User: Which surface of the archaeal UPF0235 protein D7H99_01040 does this nanobody cover?

Target: MTLDGQAILHVKVHPAAKEEGIIGYNEWSGELKIAVKAIAEGGKANKALIHVISKSFNLPKEAVEITTGLKLKSKKVKLSTTDIQQIKDIIERKLA

Starting nanobody: QVQLQESGGGLVQAGDSLRLSCAASGRTSGITAMGWFRQAPGKEREFVAASGRRIEYADSVKGRFTISRNNAKNTVYLQMNSLKPEDTAVYYCVASELTVTTDEDRGLFTHYWGQGTQVTVSS

Predicted complex (target, then binder):
Amino acid sequence: MTLDGQAILHVKVHPAAKEEGIIGYNEWSGELKIAVKAIAEGGKANKALIHVISKSFNLPKEAVEITTGLKLKSKKVKLSTTDIQQIKDIIERKLA
Amino acid sequence: QVQLQESGGGLVQAGDSLRLSCAASGRTSGITAMGWFRQAPGKEREFVAASGRRIEYADSVKGRFTISRNNAKNTVYLQMNSLKPEDTAVYYCVASELTVTTDEDRGLFTHYWGQGTQVTVSS
């Protein structure tokens, strides 16, 4: 039995922000809006994004992978987890 | 698993009002937003109004259209006042459910669409 678990997030990154974190979502594009303090330069925003997601979803950094859109503000991010419901619960709580 | 049924469309004259209704049935507990899109002949489907965390309107309908919800009935309404010929379109009800999926092509939301209801505004 293969028990690999993952959740895929579509994310819109807002770099160079005053505060970092999950700041909203666009219900029609399906994107979670995430602010990072880092500037969009030399992969700094990508590293900050991984850190914010890791902390927000209580996952190790190794469980967070940007799979699409490395040079774009709109990205697909894979979360390696067996607890998909926890990911949904965290999103709902932060955006309630 | 969510079914949407629109009603209230019809043929009216410019300046008239219409009220559209959309009832959701099935597994509705995960719906986070409901709203309306429309598609005129030969054009792309466009956003009209939505009720979710916020109420939002397209610029072209602000001040004329009002969206509201009856959560107990899982029903959304679109009150359309001061109708113009350019409002002629098929109006689609849409619902958005927050889902976290293994499908790489889906975002955080699954969308459900109604069959649409025709609104025709004659000059």

Advisor: It covers the target's strand from Gln6 to His10, nearby Lys76, the stretch from Tyr25 to Leu32, and a helix face from Ile84 to Leu95, mostly through CDR3. Numbering is sequential along each chain. All structures and effects here are computed, with each predicted complex judged at its interface.

User: What does p.Thr102Leu/p.Arg106Tyr/p.Leu108Phe do in CDR3?

Advisor: This candidate is predicted to bind worse than the start, our reference. Originally, Thr102 touches the target's Gln6, while Arg106 and Leu108 hydrogen-bond to its His10 and Gly30. No reliable pose emerges, and the replacements' effects are inseparable.

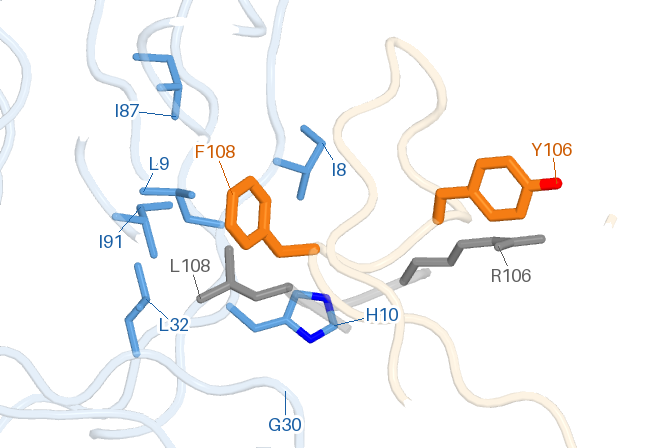
Binder p.Leu108Phe/p.Arg106Tyr near target His10, Gly30 and Leu32, with old side chains gray, new ones orange and target residues blue. Each close-up shows one of several predicted models, with close polar atoms joined by dashes; the text follows the consensus of the predictions, so the two can differ.

User: And p.Val100Tyr?

Advisor: It is computed to be unfavorable. Val100 sits against the target's Ala7, Ile84, Ile87 and Lys88. The candidate's placement is uncertain, but a large aromatic ring may overfill this mostly nonpolar site.

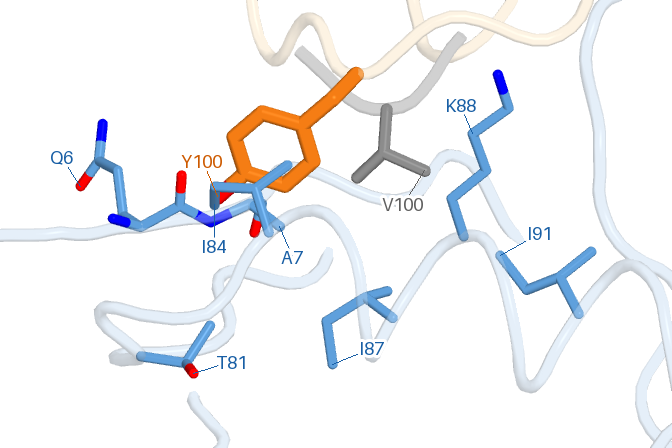
Binder p.Val100Tyr, overlaid on the earlier pose, near target Ile84, Ile87 and Lys88.

User: What about p.Thr102Ala?

Advisor: It is predicted to be tolerated, with little change. Alanine touches the target's Gln6 as threonine does, so the hydroxyl seems dispensable here. The reference keeps threonine.

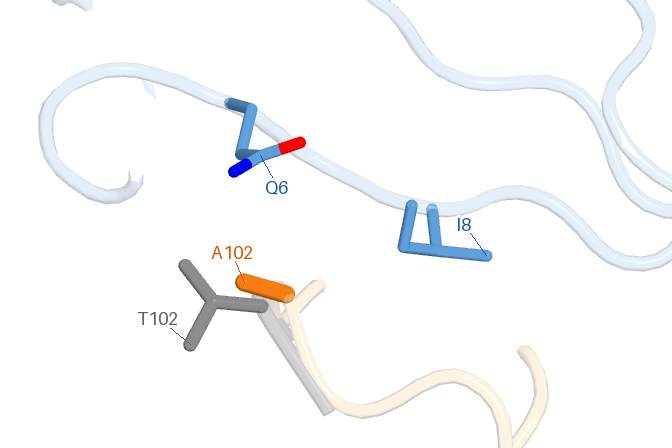
Binder p.Thr102Ala beside target Gln6 and Ile8.

User: How does p.Gly107Ser fare?

Advisor: Predicted binding is worse. Gly107 only grazes the target's His10 and Gly30, and serine yields no dependable pose. The loop may need glycine's backbone freedom.

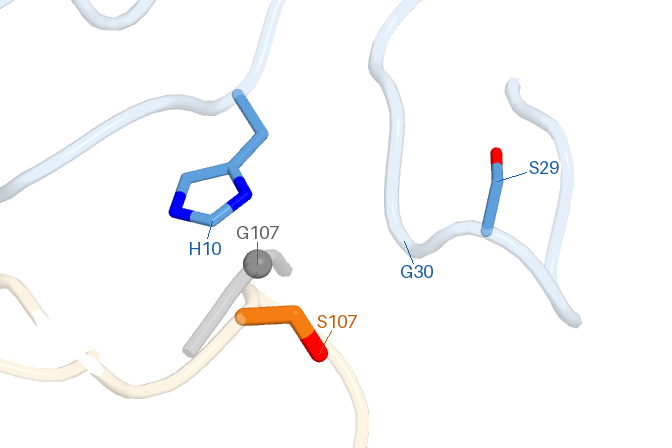
Binder p.Gly107Ser near target His10, Ser29 and Gly30.

User: And p.Glu104Ile/p.His111Trp?

Advisor: The pair is predicted to be damaging. Glu104 hydrogen-bonds through backbone to the target's His10 and Lys76, while His111 bonds to its Glu27 backbone and rests on Trp28. With the new complex unresolved, lost charge and added bulk are both possible causes.

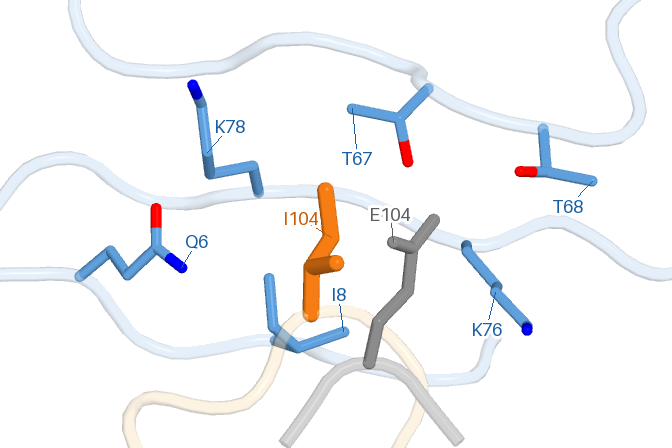
Binder p.Glu104Ile, overlaid on the earlier pose, near target Ile8 and Lys76.

User: What happens with p.Asp103Leu?

Advisor: It is predicted to bind worse, with no trustworthy pose. Asp103 scarcely reaches the target's Ile8, so contacts do not explain this.

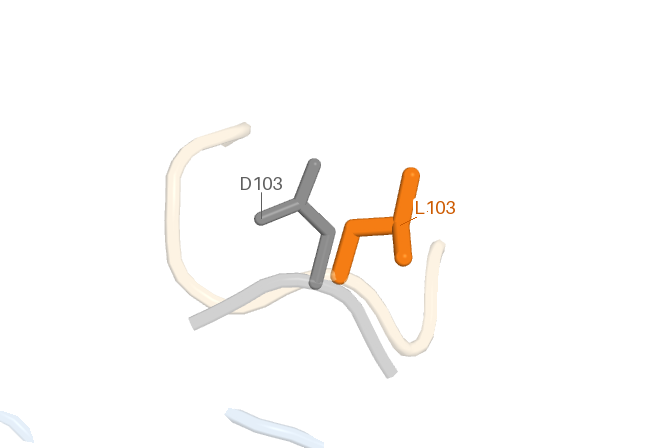
Binder p.Asp103Leu, with no target residue near enough to draw.

User: And p.Glu104Asp/p.His111Leu?

Advisor: This is computed to be favorable and becomes the reference. Asp104 keeps the charge and the bond to the target's Lys76, and meets its Ile8. Leu111 stays on the target's Trp28, a suitable nonpolar partner. The bonds to target His10 and Glu27 from these positions go, as does binder Asp105's salt bridge to Lys76, so contacts alone leave the gain unexplained.

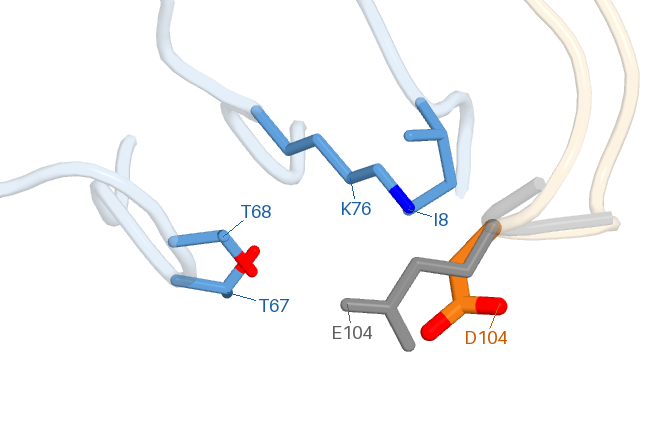
Binder p.Glu104Asp near target Ile8 and Lys76.

User: What does p.Leu108Trp do?

Advisor: Predicted binding is far worse. Leu108 lies against the target's Leu32 and pairs backbones with its Gly30. Tryptophan cannot be placed reliably, and is probably too large.

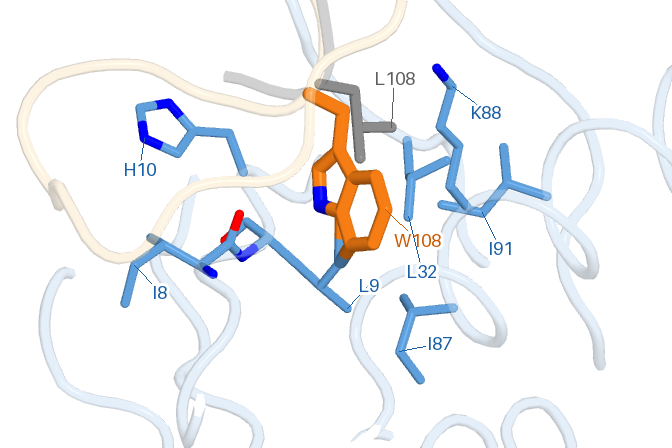
Binder p.Leu108Trp near target Leu9, Leu32 and Ile91.

User: How about p.Leu98Tyr/p.Asp105Thr?

Advisor: It is predicted to be very damaging, with no credible pose. Leu98 leans on the target's helix at Lys88, Ile91 and Glu92, while Asp105 now only brushes its His10 and Lys76. Crowding at the helix is plausible but untested alone.

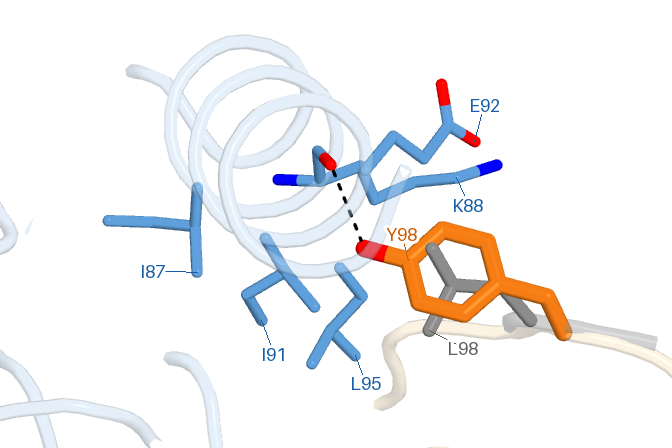
Binder p.Leu98Tyr beside target Lys88, Ile91 and Glu92.

User: And p.Ala50Phe/p.Arg53Phe/p.Ser96Val, spanning CDR2 and CDR3?

Advisor: These are computed to be strongly unfavorable. Ala50 and Ser96 flank the target's Trp28, and Arg53 meets its Tyr25 and Leu95. The new arrangement is uncertain, but larger neighbors may deny the tryptophan room.

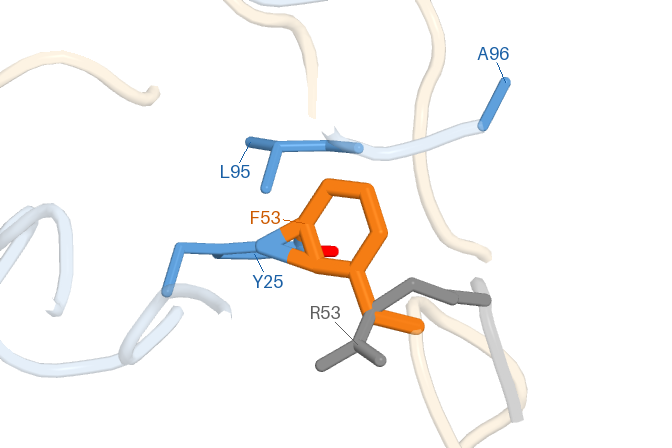
Binder p.Arg53Phe near target Tyr25 and Leu95.

User: What about p.Thr101Arg/p.Asp103Thr/p.Phe109Ala?

Advisor: This candidate is predicted to bind better and takes over as the reference. Arg101 preserves the backbone pairing with the target's Ile8, and position 103 stays peripheral. Ala109 gives up phenylalanine's packing on the target's Tyr25, Glu27 and Leu95. Binder Arg53 leaves Tyr25, but Leu98 reaches it, and Ser96 and Asp104 gain hydrogen bonds to the target's Glu27 and His10. Removing the ring may let the loop settle, though no replacement is isolated.

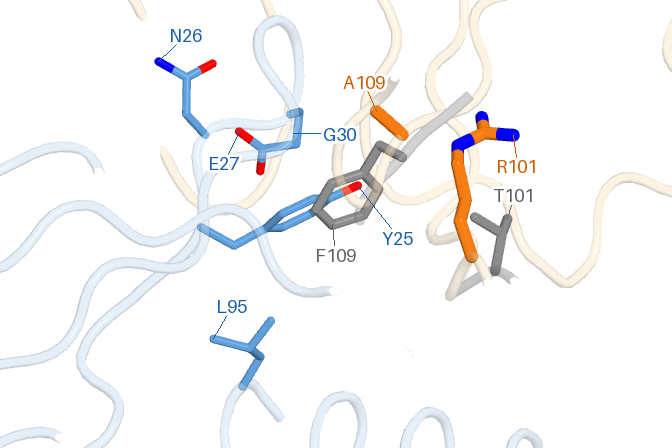
Binder p.Phe109Ala/p.Thr101Arg with target Tyr25, Glu27 and Leu95.

User: And p.Ser96Phe/p.Glu97Phe?

Advisor: Much worse binding is predicted, without a reliable pose. Ser96 bonds to the target's Glu27 backbone beside Trp28, while Glu97 skims its Tyr25. Phenylalanine lacks serine's hydroxyl, and either ring could crowd the site.

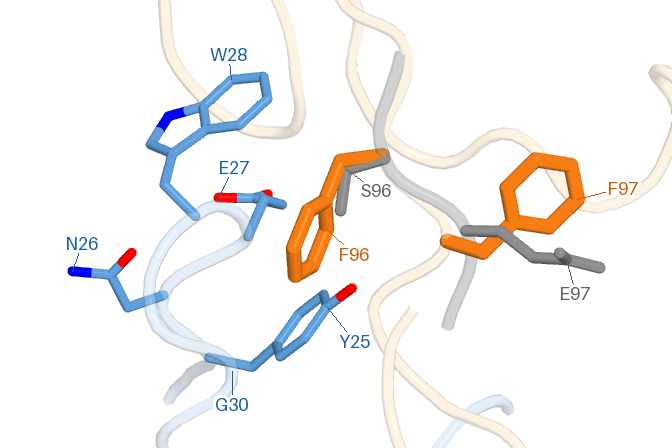
Binder p.Ser96Phe/p.Glu97Phe, overlaid on the earlier pose, near target Tyr25, Glu27 and Trp28.

User: How does p.Arg106Gly compare?

Advisor: It is predicted to be advantageous, and the reference now includes it. Arginine's backbone bond to the target's His10 gives way to faint contact with His10, Ser29 and Gly30, and binder Leu108 leaves the target's Leu9. These losses do not explain the gain; glycine may ease the loop's turn.

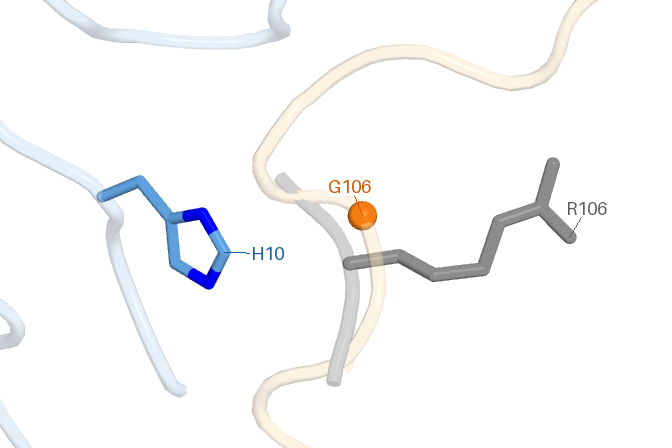
Binder p.Arg106Gly near target His10.

User: And p.Ala109Gln?

Advisor: It is computed to be unfavorable. Where alanine makes little contact, glutamine bonds to the target's Trp28 backbone and touches Ser29 and Gly30. Binder Leu108 also gains contacts, but Thr32 in CDR1 and Asp104 lose hydrogen bonds to the target's Tyr25 and His10. The longer side chain may shift the fit.

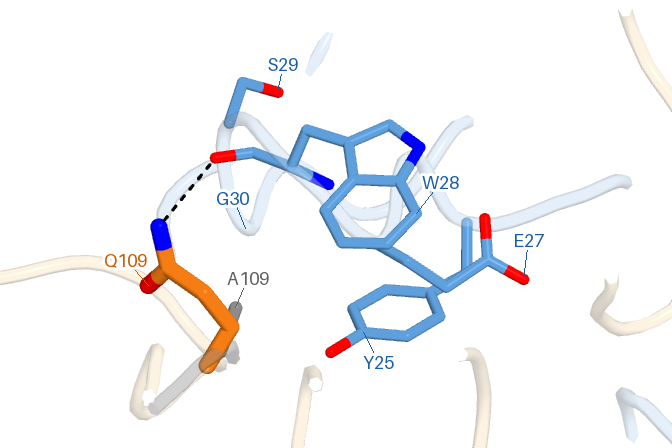
Binder p.Ala109Gln beside target Trp28, Ser29 and Gly30.

User: What does p.Thr32Ser/p.Thr102Leu/p.Asp104Val do?

Advisor: It is predicted to bind far worse, and its pose is undetermined. In the reference, Thr32 and Thr102 hydrogen-bond to the target's Tyr25 and Gln6, and Asp104 forms a salt bridge with its Lys76. Valine cannot supply that charge, which may contribute.

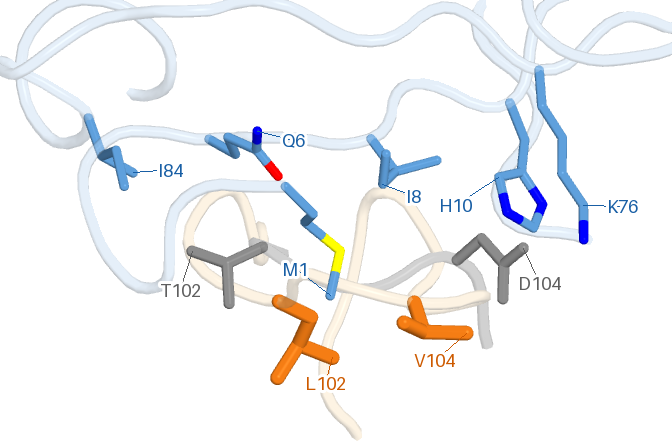
Binder p.Thr102Leu/p.Asp104Val near target Gln6, His10 and Lys76.

User: And p.Thr102Leu/p.Thr103Val/p.Gly107Gln?

Advisor: The trio is predicted to be severely damaging. Leu102 trades threonine's bond to the target's Gln6 for backbone pairing with Ile8 and packing on Ala7, Ile84, Ile87, Lys88 and Ile91. Val103 reaches the target's Ile84, and Gln107 bonds to its His10. Binder Val100 moves toward the target's Ile91 and Glu92, and Leu98 toward Leu95, suggesting that the loop slips into a poorer register.

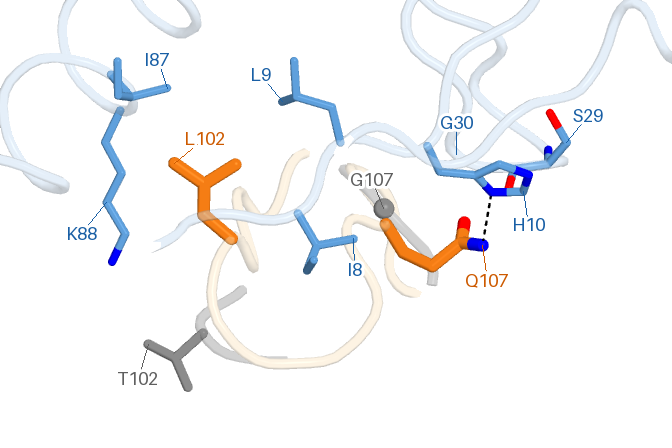
Binder p.Thr102Leu/p.Gly107Gln, with the old binder overlaid on the new pose, near target Ile8, His10 and Ile87.

User: What about p.Val94Ile/p.Leu108Lys?

Advisor: This is computed to be highly unfavorable, with no dependable placement. Val94 contacts the target's Trp28, and Leu108 nestles among its Tyr25, Gly30, Leu32 and Ile91. Burying lysine's charge there is probably costly, though isoleucine could also interfere.

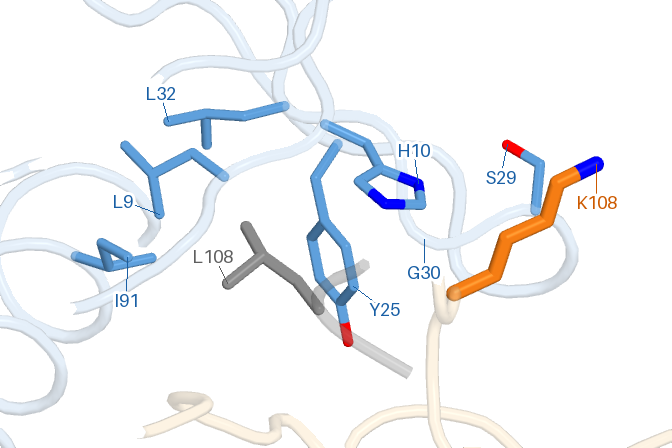
Binder p.Leu108Lys, overlaid on the earlier pose, near target Tyr25, Leu32 and Ile91.

User: And p.Leu98Phe/p.Val100Thr?

Advisor: Predicted binding is much worse. Phe98 retains leucine's contacts with the target's Tyr25, Ile91 and Glu92 and adds Lys88. Thr100 keeps the target's Ile84 but loses Ile87 and Lys88. The ring may push the loop away, or the hydroxyl may suit this greasy patch poorly.

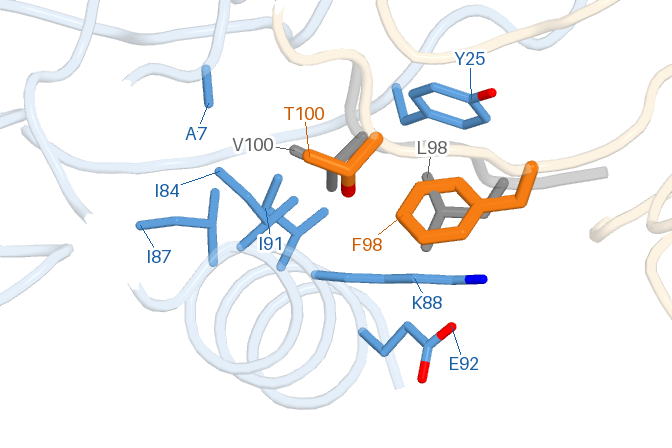
Binder p.Leu98Phe/p.Val100Thr against target Ile84, Lys88 and Ile91.

User: How does p.Leu98Ile/p.Thr103Ile/p.Leu111Lys fare?

Advisor: It is predicted to bind far worse, with no convincing pose. Leu98 and Leu111 rest on the target's helix and Trp28 respectively, while Thr103 hardly touches its Ile8. Altered branching or added charge might spoil that packing.

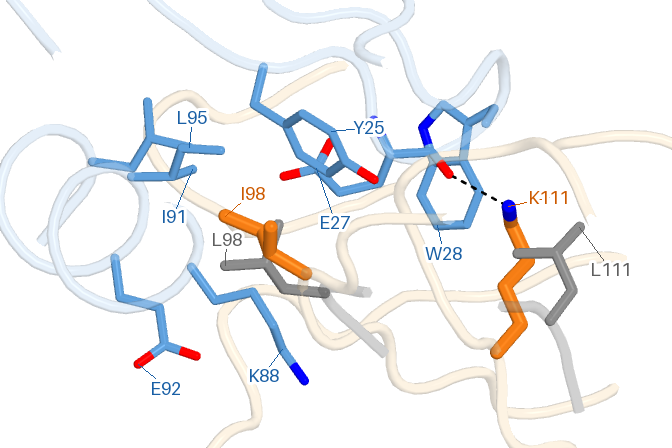
Binder p.Leu98Ile/p.Leu111Lys near target Tyr25, Trp28 and Ile91.

User: Which design comes out best?

Advisor: The one carrying p.Thr101Arg/p.Asp103Thr/p.Glu104Asp/p.Arg106Gly/p.Phe109Ala/p.His111Leu is predicted to bind far better than the start, with a confidently modelled interface.

Final nanobody: QVQLQESGGGLVQAGDSLRLSCAASGRTSGITAMGWFRQAPGKEREFVAASGRRIEYADSVKGRFTISRNNAKNTVYLQMNSLKPEDTAVYYCVASELTVRTTDDGGLATLYWGQGTQVTVSS

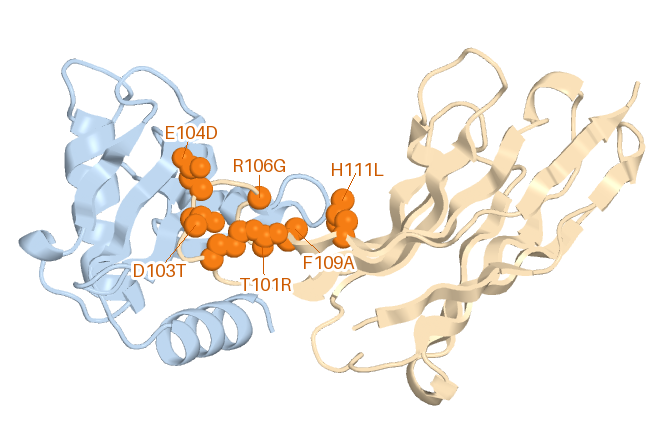
The final complex, with target pale blue, binder pale orange and side chains differing from the start as orange spheres.

User: What does this target want from a binder?

Advisor: The predictions favor moderate aliphatic side chains: Leu98 and Val100 against the target's helix, and Leu108 against its Tyr25, Leu32 and Ile91. Around the target's Trp28, they favor compact Ala33, Ala50, Val94 and Ser96, together with Leu111.

The favored polar anchors are backbone pairing from binder positions 101 and 108 to the target's Ile8 and Gly30, Asp104 beside its Lys76, and hydroxyls on Thr32 and Ser96 for its Tyr25 and Glu27. Small residues suit the rest: glycine at 106 and 107, alanine at 109, and threonine or alanine at 102.

The predictions argue against large rings at binder positions 100 and 108. Less certainly, since these replacements come in groups, they disfavor rings at 50, 96 and 98, leucine at 102, nonpolar residues at 104, and lysine at 108 or 111. Extra contacts appear to be of little value when they displace the loop.